# Fitting a minibinder to an mRNA interferase

A phenylalanine near the end of the target's chain sat on a helix, beside a nonpolar patch of isoleucines and a methionine. The target was an mRNA interferase from Campylobacterota, or possibly one domain of it, and a 65-residue minibinder was modelled against this patch. Every structure and outcome here is a computed prediction, untested at the bench.

Target sequence: MISIKKGEVYLANLGNKNSTDIGKIRPVLIFQNDLLNRMLEDMKFKDVIILPLSSQIRTNDFSYFLKARENLEKDSVVLCNAIKMINIARLRVDDGVLLKLKEDEILDIENILYNLFGCNNK

Starting binder: SEERLARRFAKSDSRALQALAMFWIQFGLRPSEFVEFFREHKLFEDMTEEEYAAFEREVREALRQ

Predicted structure:
Amino acid sequence: MISIKKGEVYLANLGNKNSTDIGKIRPVLIFQNDLLNRMLEDMKFKDVIILPLSSQIRTNDFSYFLKARENLEKDSVVLCNAIKMINIARLRVDDGVLLKLKEDEILDIENILYNLFGCNNK
Amino acid sequence: SEERLARRFAKSDSRALQALAMFWIQFGLRPSEFVEFFREHKLFEDMTEEEYAAFEREVREALRQ
């Protein structure tokens, strides 16, 4: 049963095949809409679109700042230029949601991603 | 139609074609735009350069239809 939603931040095991490496567990922002979440059951690869977070506050045109709040304990940046596909098994869903982004924050990140993709005119 | 093509890619045995469909559905990123993005960005954490090259070829061949 898949219960993730766009705008939710979870811990995930990022890196290679070693899922028990605690040093590679990082917060990630889920960035797939409800249609994709419903389609996961039918897909051969259970991949989800994520944006990693970093507590190292280095800003550029593709960083989005998030103040620490809810269960996200450190000020962080969303690294939009590090957008990735990861297997859903890498998400630590049982540890719960760290943070739910507001609608305007999601829209801001979408604009950054459109700039990254080169699709500035809608 | 483009909708029919996106649905076919989403059910593909190819991870790259599935990713193309997902980006199309999530962002409206059309296949030609995805190919350019995919060439420049490492979407999958655990892929080698050879695997990326094979994915790029697979996507380009699928788009020829």
């Amino acid at each position: 049963m898949i219960s993730i939603k766009k705008g939710e931040v979870y811990l995930a095991n990022l890196g290679n095949k070693n899922s028990t490496d605690i040093g590679k567990i990082r917060p990630v922002l889920i960035f797939q809409n409800d249609l994709l979440n419903r389609m996961l059951e039918d897909m051969k690869f259970k991949d989800v679109i994520i944006l990693p977070l970093s507590s190292q506050i280095r800003t550029n045109d593709f960083s989005y700042f998030l103040k620490a709040r809810e269960n996200l304990e450190k000020d962080s940046v969303v690294l939009c230029n590090a957008i990735k596909m990861i297997n859903i098994a890498r998400l630590r869903v049982d540890d719960g949601v760290l943070l739910k982004l507001k609608e305007d924050e999601i829209l801001d990140i979408e604009n950054i991603l459109y700039n990254l993709f080169g699709c500035n005119n809608k | 139609s483009e909708e029919r093509l996106a649905r076919r890619f989403a059910k593909s045995d190819s991870r790259a074609l599935q990713a193309l469909a997902m980006f199309w559905i999530q962002f409206g990123l059309r296949p030609s735009e995805f190919v350019e993005f995919f060439r420049e960005h490492k979407l999958f954490e655990d892929m080698t350069e050879e695997e990326y090259a094979a994915f790029e070829r697979e996507v380009r061949e699928a788009l020829r239809q």

That phenylalanine was the target's F117, and the patch included its I49, I83 and M85. The binder laid its second helix across this surface, with its third helix and the following loop alongside. Each trial made substitutions in the incumbent, the best binder up to that point, and was compared with it.

## The third helix and the loop beyond it

Trial 1 changed F to A at position 37, in the third helix, and the prediction was weaker binding. The phenylalanine had rested against the target's I83, L116 and F117, whereas alanine reached only F117. The binder's neighbouring F38 picked up I83 and F117, but apparently could not make up for the missing ring.

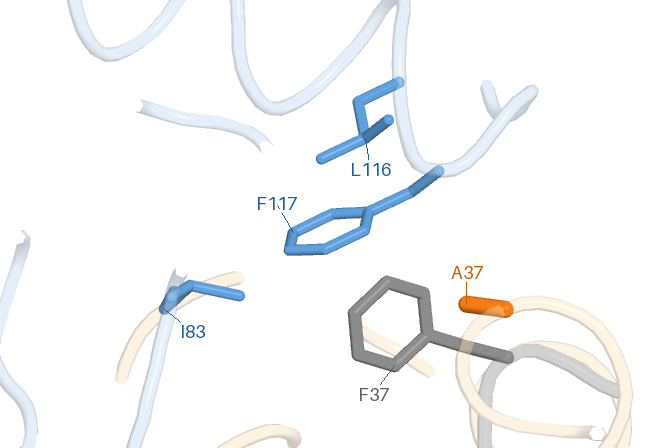
F to A at binder position 37, with the old side chain in gray, the new one in orange and the target's I83, L116 and F117 in blue. Here and below, any dashes link polar atoms that lie close in one sampled model; the text follows the consensus of the predictions, so the two can differ.

Trial 2 paired L to E at position 43 with D to A at position 46, and came out probably looser than the incumbent. The loop leucine had lain against the target's I83 and M85, with a backbone hydrogen bond to M85. Glutamate lost all this and only grazed K84, while position 46 gave up a faint touch on the target's R90. Placing a charge at a nonpolar spot seemed the likelier cause, though neither substitution was tried alone.

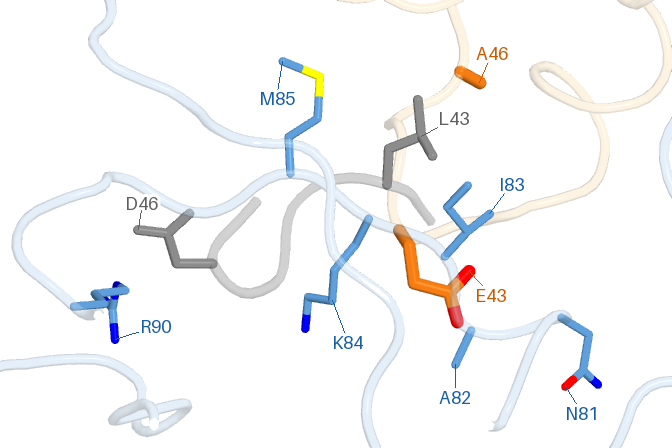
L to E at position 43 and D to A at position 46, near the target's I83, K84, M85 and R90.

Trial 3, V to L at position 35 with F to Y at position 44, was a predicted improvement on the incumbent. Neither residue at position 35, in the third helix, made steady contact with the target. In the loop, tyrosine kept the ring against the target's M85 and added a hydrogen bond to D47. A hydroxyl suits such a border between nonpolar and charged surface, but the credit belonged to the pair. Both substitutions were carried forward.

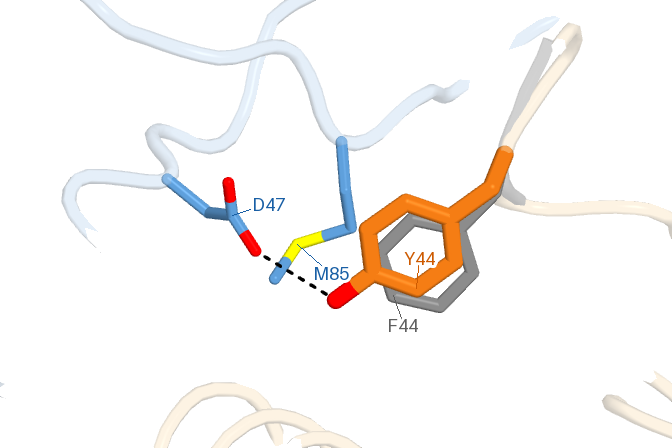
F to Y at position 44, beside the target's D47 and M85.

## The second helix and its surroundings

With L to E at position 29 and D to E at position 46, trial 4 gave much looser binding in the model. The leucine, in the loop after the second helix, had leaned on the target's F117, and the aspartate on K17. Neither glutamate found a steady partner, and the binder's L43 lost its backbone bond to the target's M85. A carboxylate is a poor match for an aromatic ring, though either substitution could have contributed.

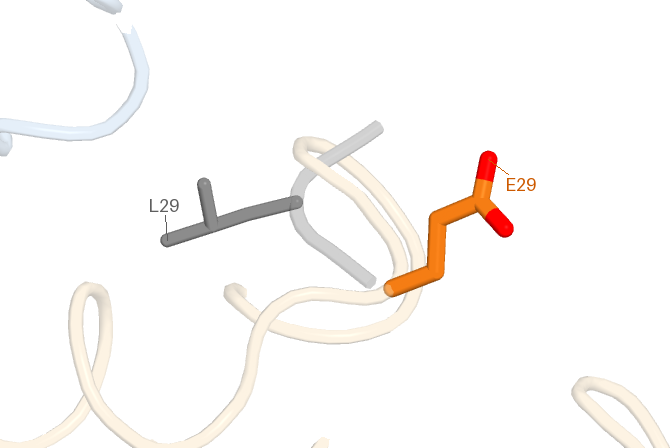
L to E at position 29, with the old binder superimposed on the new pose and no target residue near enough to draw.

In trial 5, M to Y at position 22 reduced predicted binding. Methionine had reached from the second helix to the target's L36, M43, I49 and M85. Tyrosine kept these, added Q32 and D47, and hydrogen-bonded to the D47 backbone. However, the binder's I25 came away from the target's L35 and M39, and its F27 from I49, suggesting that the bulky ring displaced its neighbours.

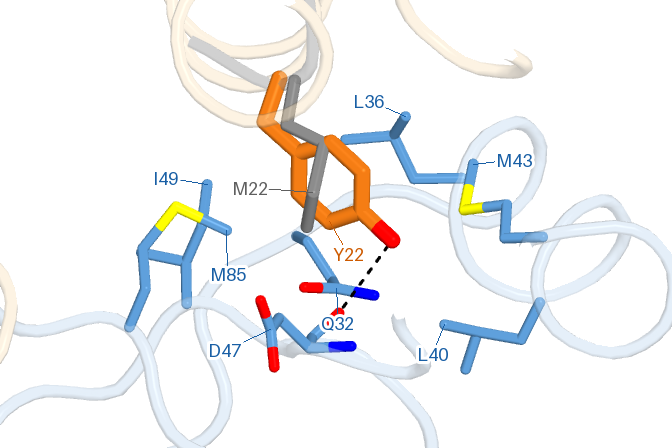
M to Y at position 22, among the target's Q32, L36, M43, D47, I49 and M85.

Trial 6 combined F to K at position 23 with E to Y at position 51, and seemed to hurt predicted binding badly. The phenylalanine had sat amid the target's I49, I83, M85 and F117, while the glutamate, in the fourth helix, had no lasting contact. The variant could not be placed reliably on the target, so its contacts were unknown. The cost of burying a lysine in that pocket was a plausible explanation, but was not isolated.

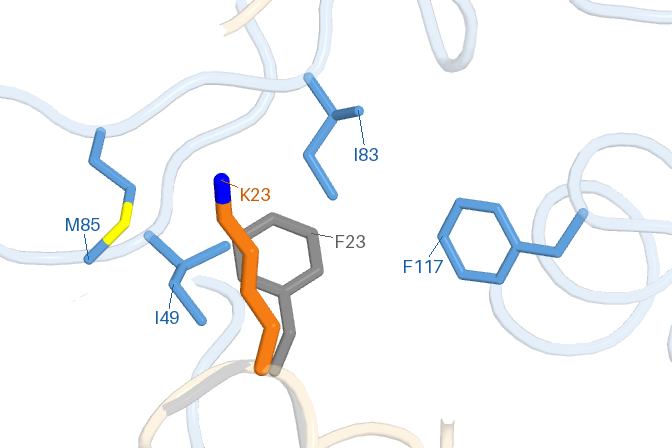
F to K at position 23, with the target's I49, I83, M85 and F117.

Trial 7 changed A to L at position 19, and binding would probably be about the same. Alanine had only brushed the target's M85 from the second helix, and leucine settled against it. The extra contact brought no clear benefit, perhaps because other binder residues already covered that methionine. The incumbent stayed.

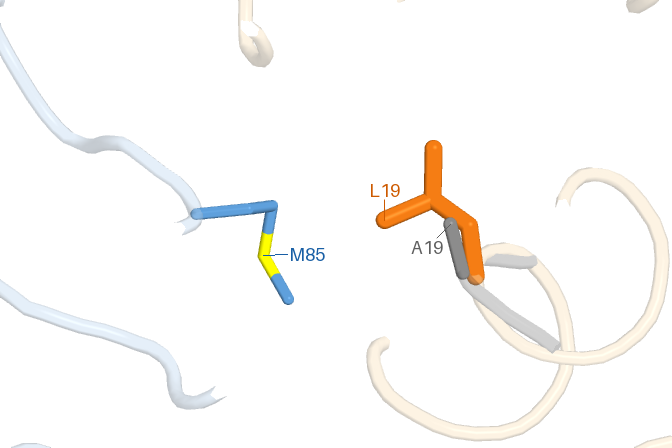
A to L at position 19, next to the target's M85.

Trial 8, R to M at position 15, was probably looser than the incumbent. Near the start of the second helix, arginine had lain against the target's F45 and formed a salt bridge with D47. Methionine preserved only the F45 contact, which suggested that the positive charge mattered. New hydrogen bonds from the binder's I25 and F27 did not offset the loss.

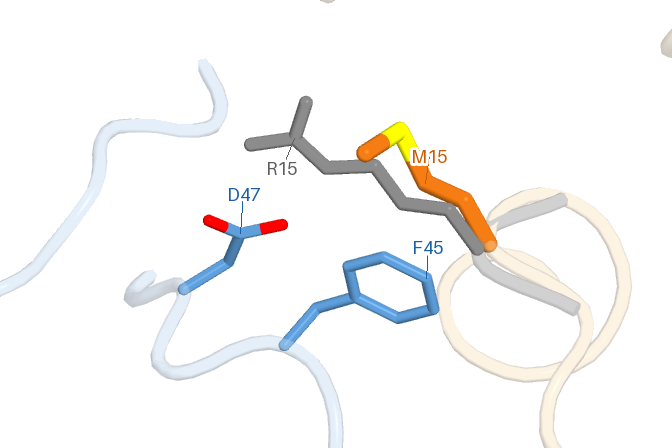
R to M at position 15, by the target's F45 and D47.

Trial 9, F to V at position 27 with E to Q at position 33, showed no real predicted change from the incumbent. The phenylalanine, at the end of the second helix, had touched the target's F31, I49, I83, L113, Y114 and F117; valine retained only F117. In the third helix, glutamine exchanged a glancing contact with the target's C119 for a hydrogen bond to the F117 backbone, and the binder's Q26 gained one to N33. These bonds may have balanced the lost packing, but the two effects could not be separated. Neither substitution was kept.

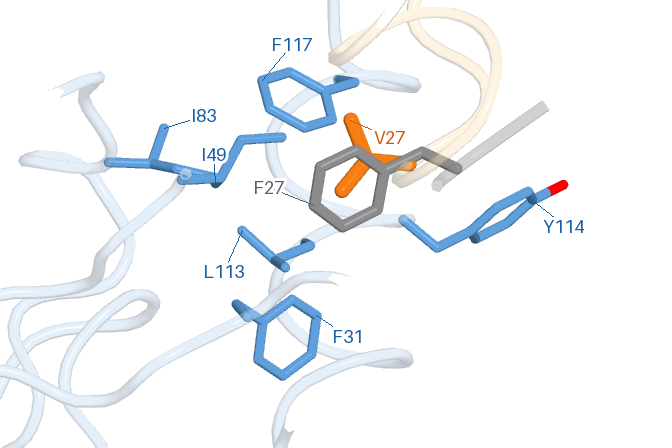
F to V at position 27, facing the target's F31, I49, I83, L113, Y114 and F117.

With L to I at position 29, trial 10 gave looser binding in the model. Both side chains rested on the target's F117, and no other contact changed, so the contacts did not explain the result. Isoleucine's branch near the backbone may have suited the loop less well.

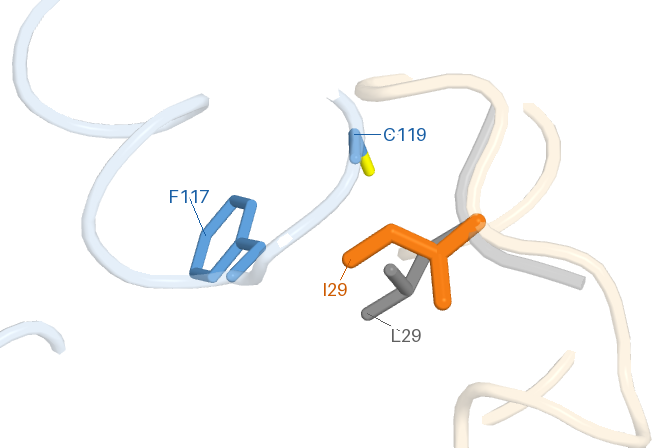
L to I at position 29, near the target's F117 and C119.

## Around the target's M43, F45 and D47

In trial 11, Q to R at position 18 and E to D at position 33 together reduced predicted binding. The glutamine, in the second helix, had touched the target's M43 and F45 and hydrogen-bonded to the F45 backbone. Arginine kept only the packing on F45, and the binder's R15 slipped off that same residue. Position 33 lost just its faint contact with the target's C119, which made position 18 the stronger suspect without proving it.

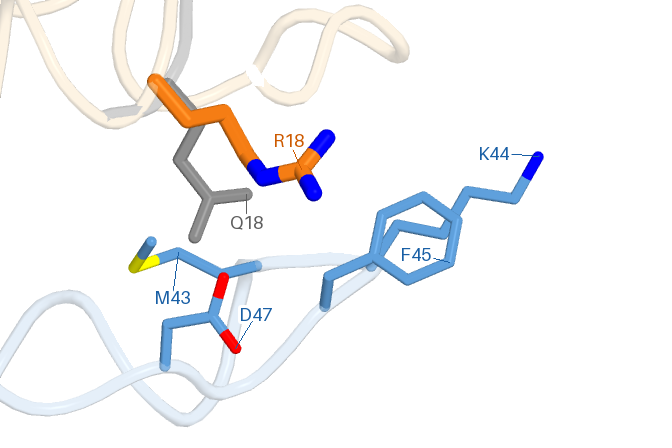
Q to R at position 18, against the target's M43, K44, F45 and D47.

Trial 12 brought A to K at position 10 and Y to R at position 44, and seemed very damaging to predicted binding. In the first helix, alanine had skimmed the target's M39 and M43; lysine packed against M39 and formed a salt bridge with D42. Arginine, however, lost the tyrosine's hydrogen bond to D47 and hardly reached M85. The missing ring may have outweighed the new salt bridge, though the substitutions were only assessed together.

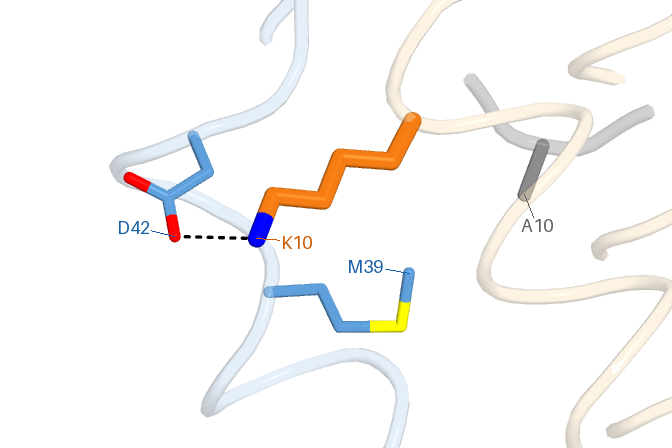
A to K at position 10, near the target's M39 and D42, with the old binder superimposed on the new pose.

Trial 13 changed M to Q at position 22, and the prediction was stronger binding. Glutamine gave up the target's I49 but kept L36, M43 and M85, and made hydrogen bonds to Q32 and the D47 backbone. Tyrosine had also bonded to that backbone, so this bond alone was evidently not enough. Glutamine probably succeeded by satisfying both polar partners with a side chain about as slim as methionine. It was carried forward.

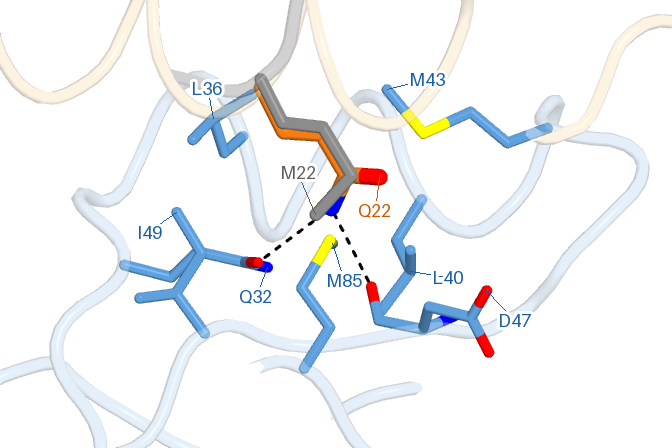
M to Q at position 22, among the target's Q32, L36, M43, D47 and M85.

## The nonpolar patch and its margins

Trial 14, E to D at position 45, was probably looser than the incumbent. This loop residue kept its salt bridge with the target's K84 but no longer touched L14. The binder's Q22 and L43 also stopped packing against the target's M85, although L43 gained I83. The shorter side chain may have pulled the loop out of place to reach the lysine.

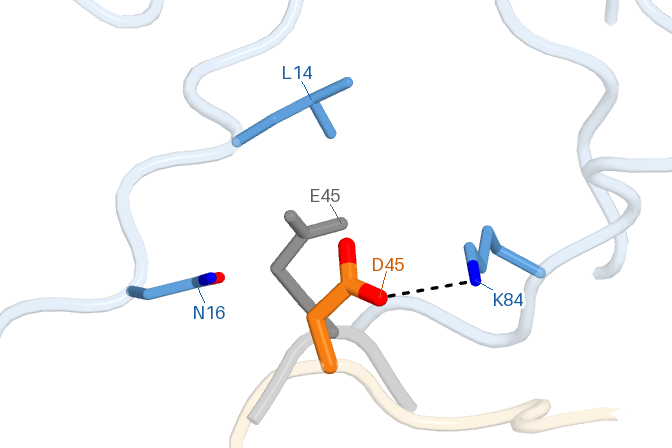
E to D at position 45, with the target's L14, N16 and K84.

Trial 15, F to M at position 23, was a large predicted step back from the incumbent. Methionine still touched the target's I49 and F117 but lost I83 and M85. Being nonpolar was apparently not enough: the pocket seemed to need the breadth of a ring, which lysine had also lacked.

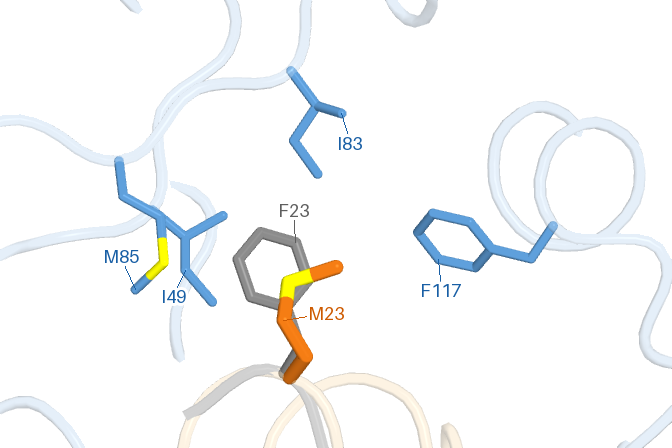
F to M at position 23, amid the target's I49, I83, M85 and F117.

With Q to D at position 18, trial 16 gave much looser binding in the model. Aspartate lost the target's M43 and the hydrogen bond to the F45 backbone, and only just reached F45 at all. Together with the arginine variant, this suggested that the position needed glutamine's length and neutral amide.

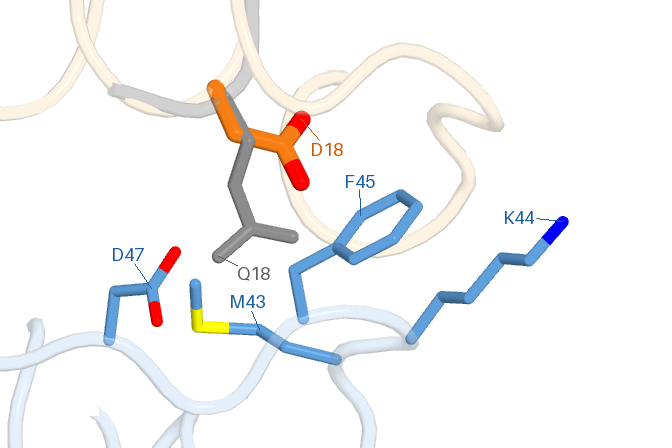
Q to D at position 18, by the target's M43, K44, F45 and D47.

## What the site asks of a binder

The best design came from trial 13 and carried M to Q at position 22, V to L at position 35 and F to Y at position 44. It was predicted to bind far better than the starting binder, with a confidently modelled interface.

Final binder: SEERLARRFAKSDSRALQALAQFWIQFGLRPSEFLEFFREHKLYEDMTEEEYAAFEREVREALRQ

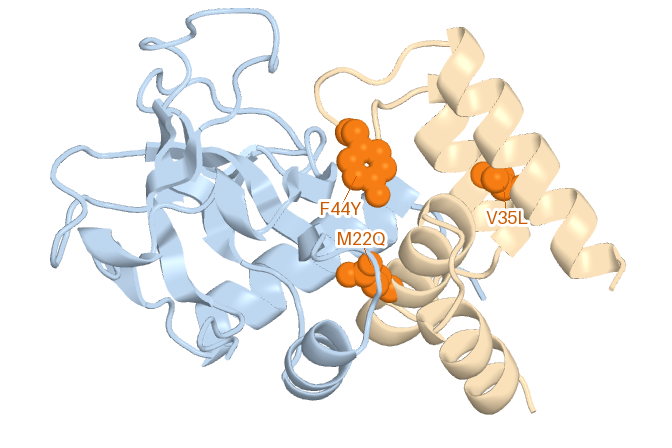
The whole final complex, with the target in pale blue, the binder in pale orange and the side chains that differ from the start as orange spheres.

The predictions favored a nonpolar centre, with phenylalanines at binder positions 23 and 37 against the target's I83 and F117. Leucine was preferred at position 29 and, on paired evidence, at 43. Position 27 also packed widely, yet tolerated valine alongside glutamine at 33.

Around that centre, they favored polar side chains of the right reach: glutamines at binder positions 18 and 22 for the target's backbone at F45 and D47, arginine at 15 for its D47, and glutamate at 45 for its K84. Tyrosine at 44, introduced with leucine at 35, spanned the target's M85 and D47.

They argued against shrinking the rings at 23 and 37, putting charges on the nonpolar patch, crowding position 22, and shortening the side chains at 18 and 45.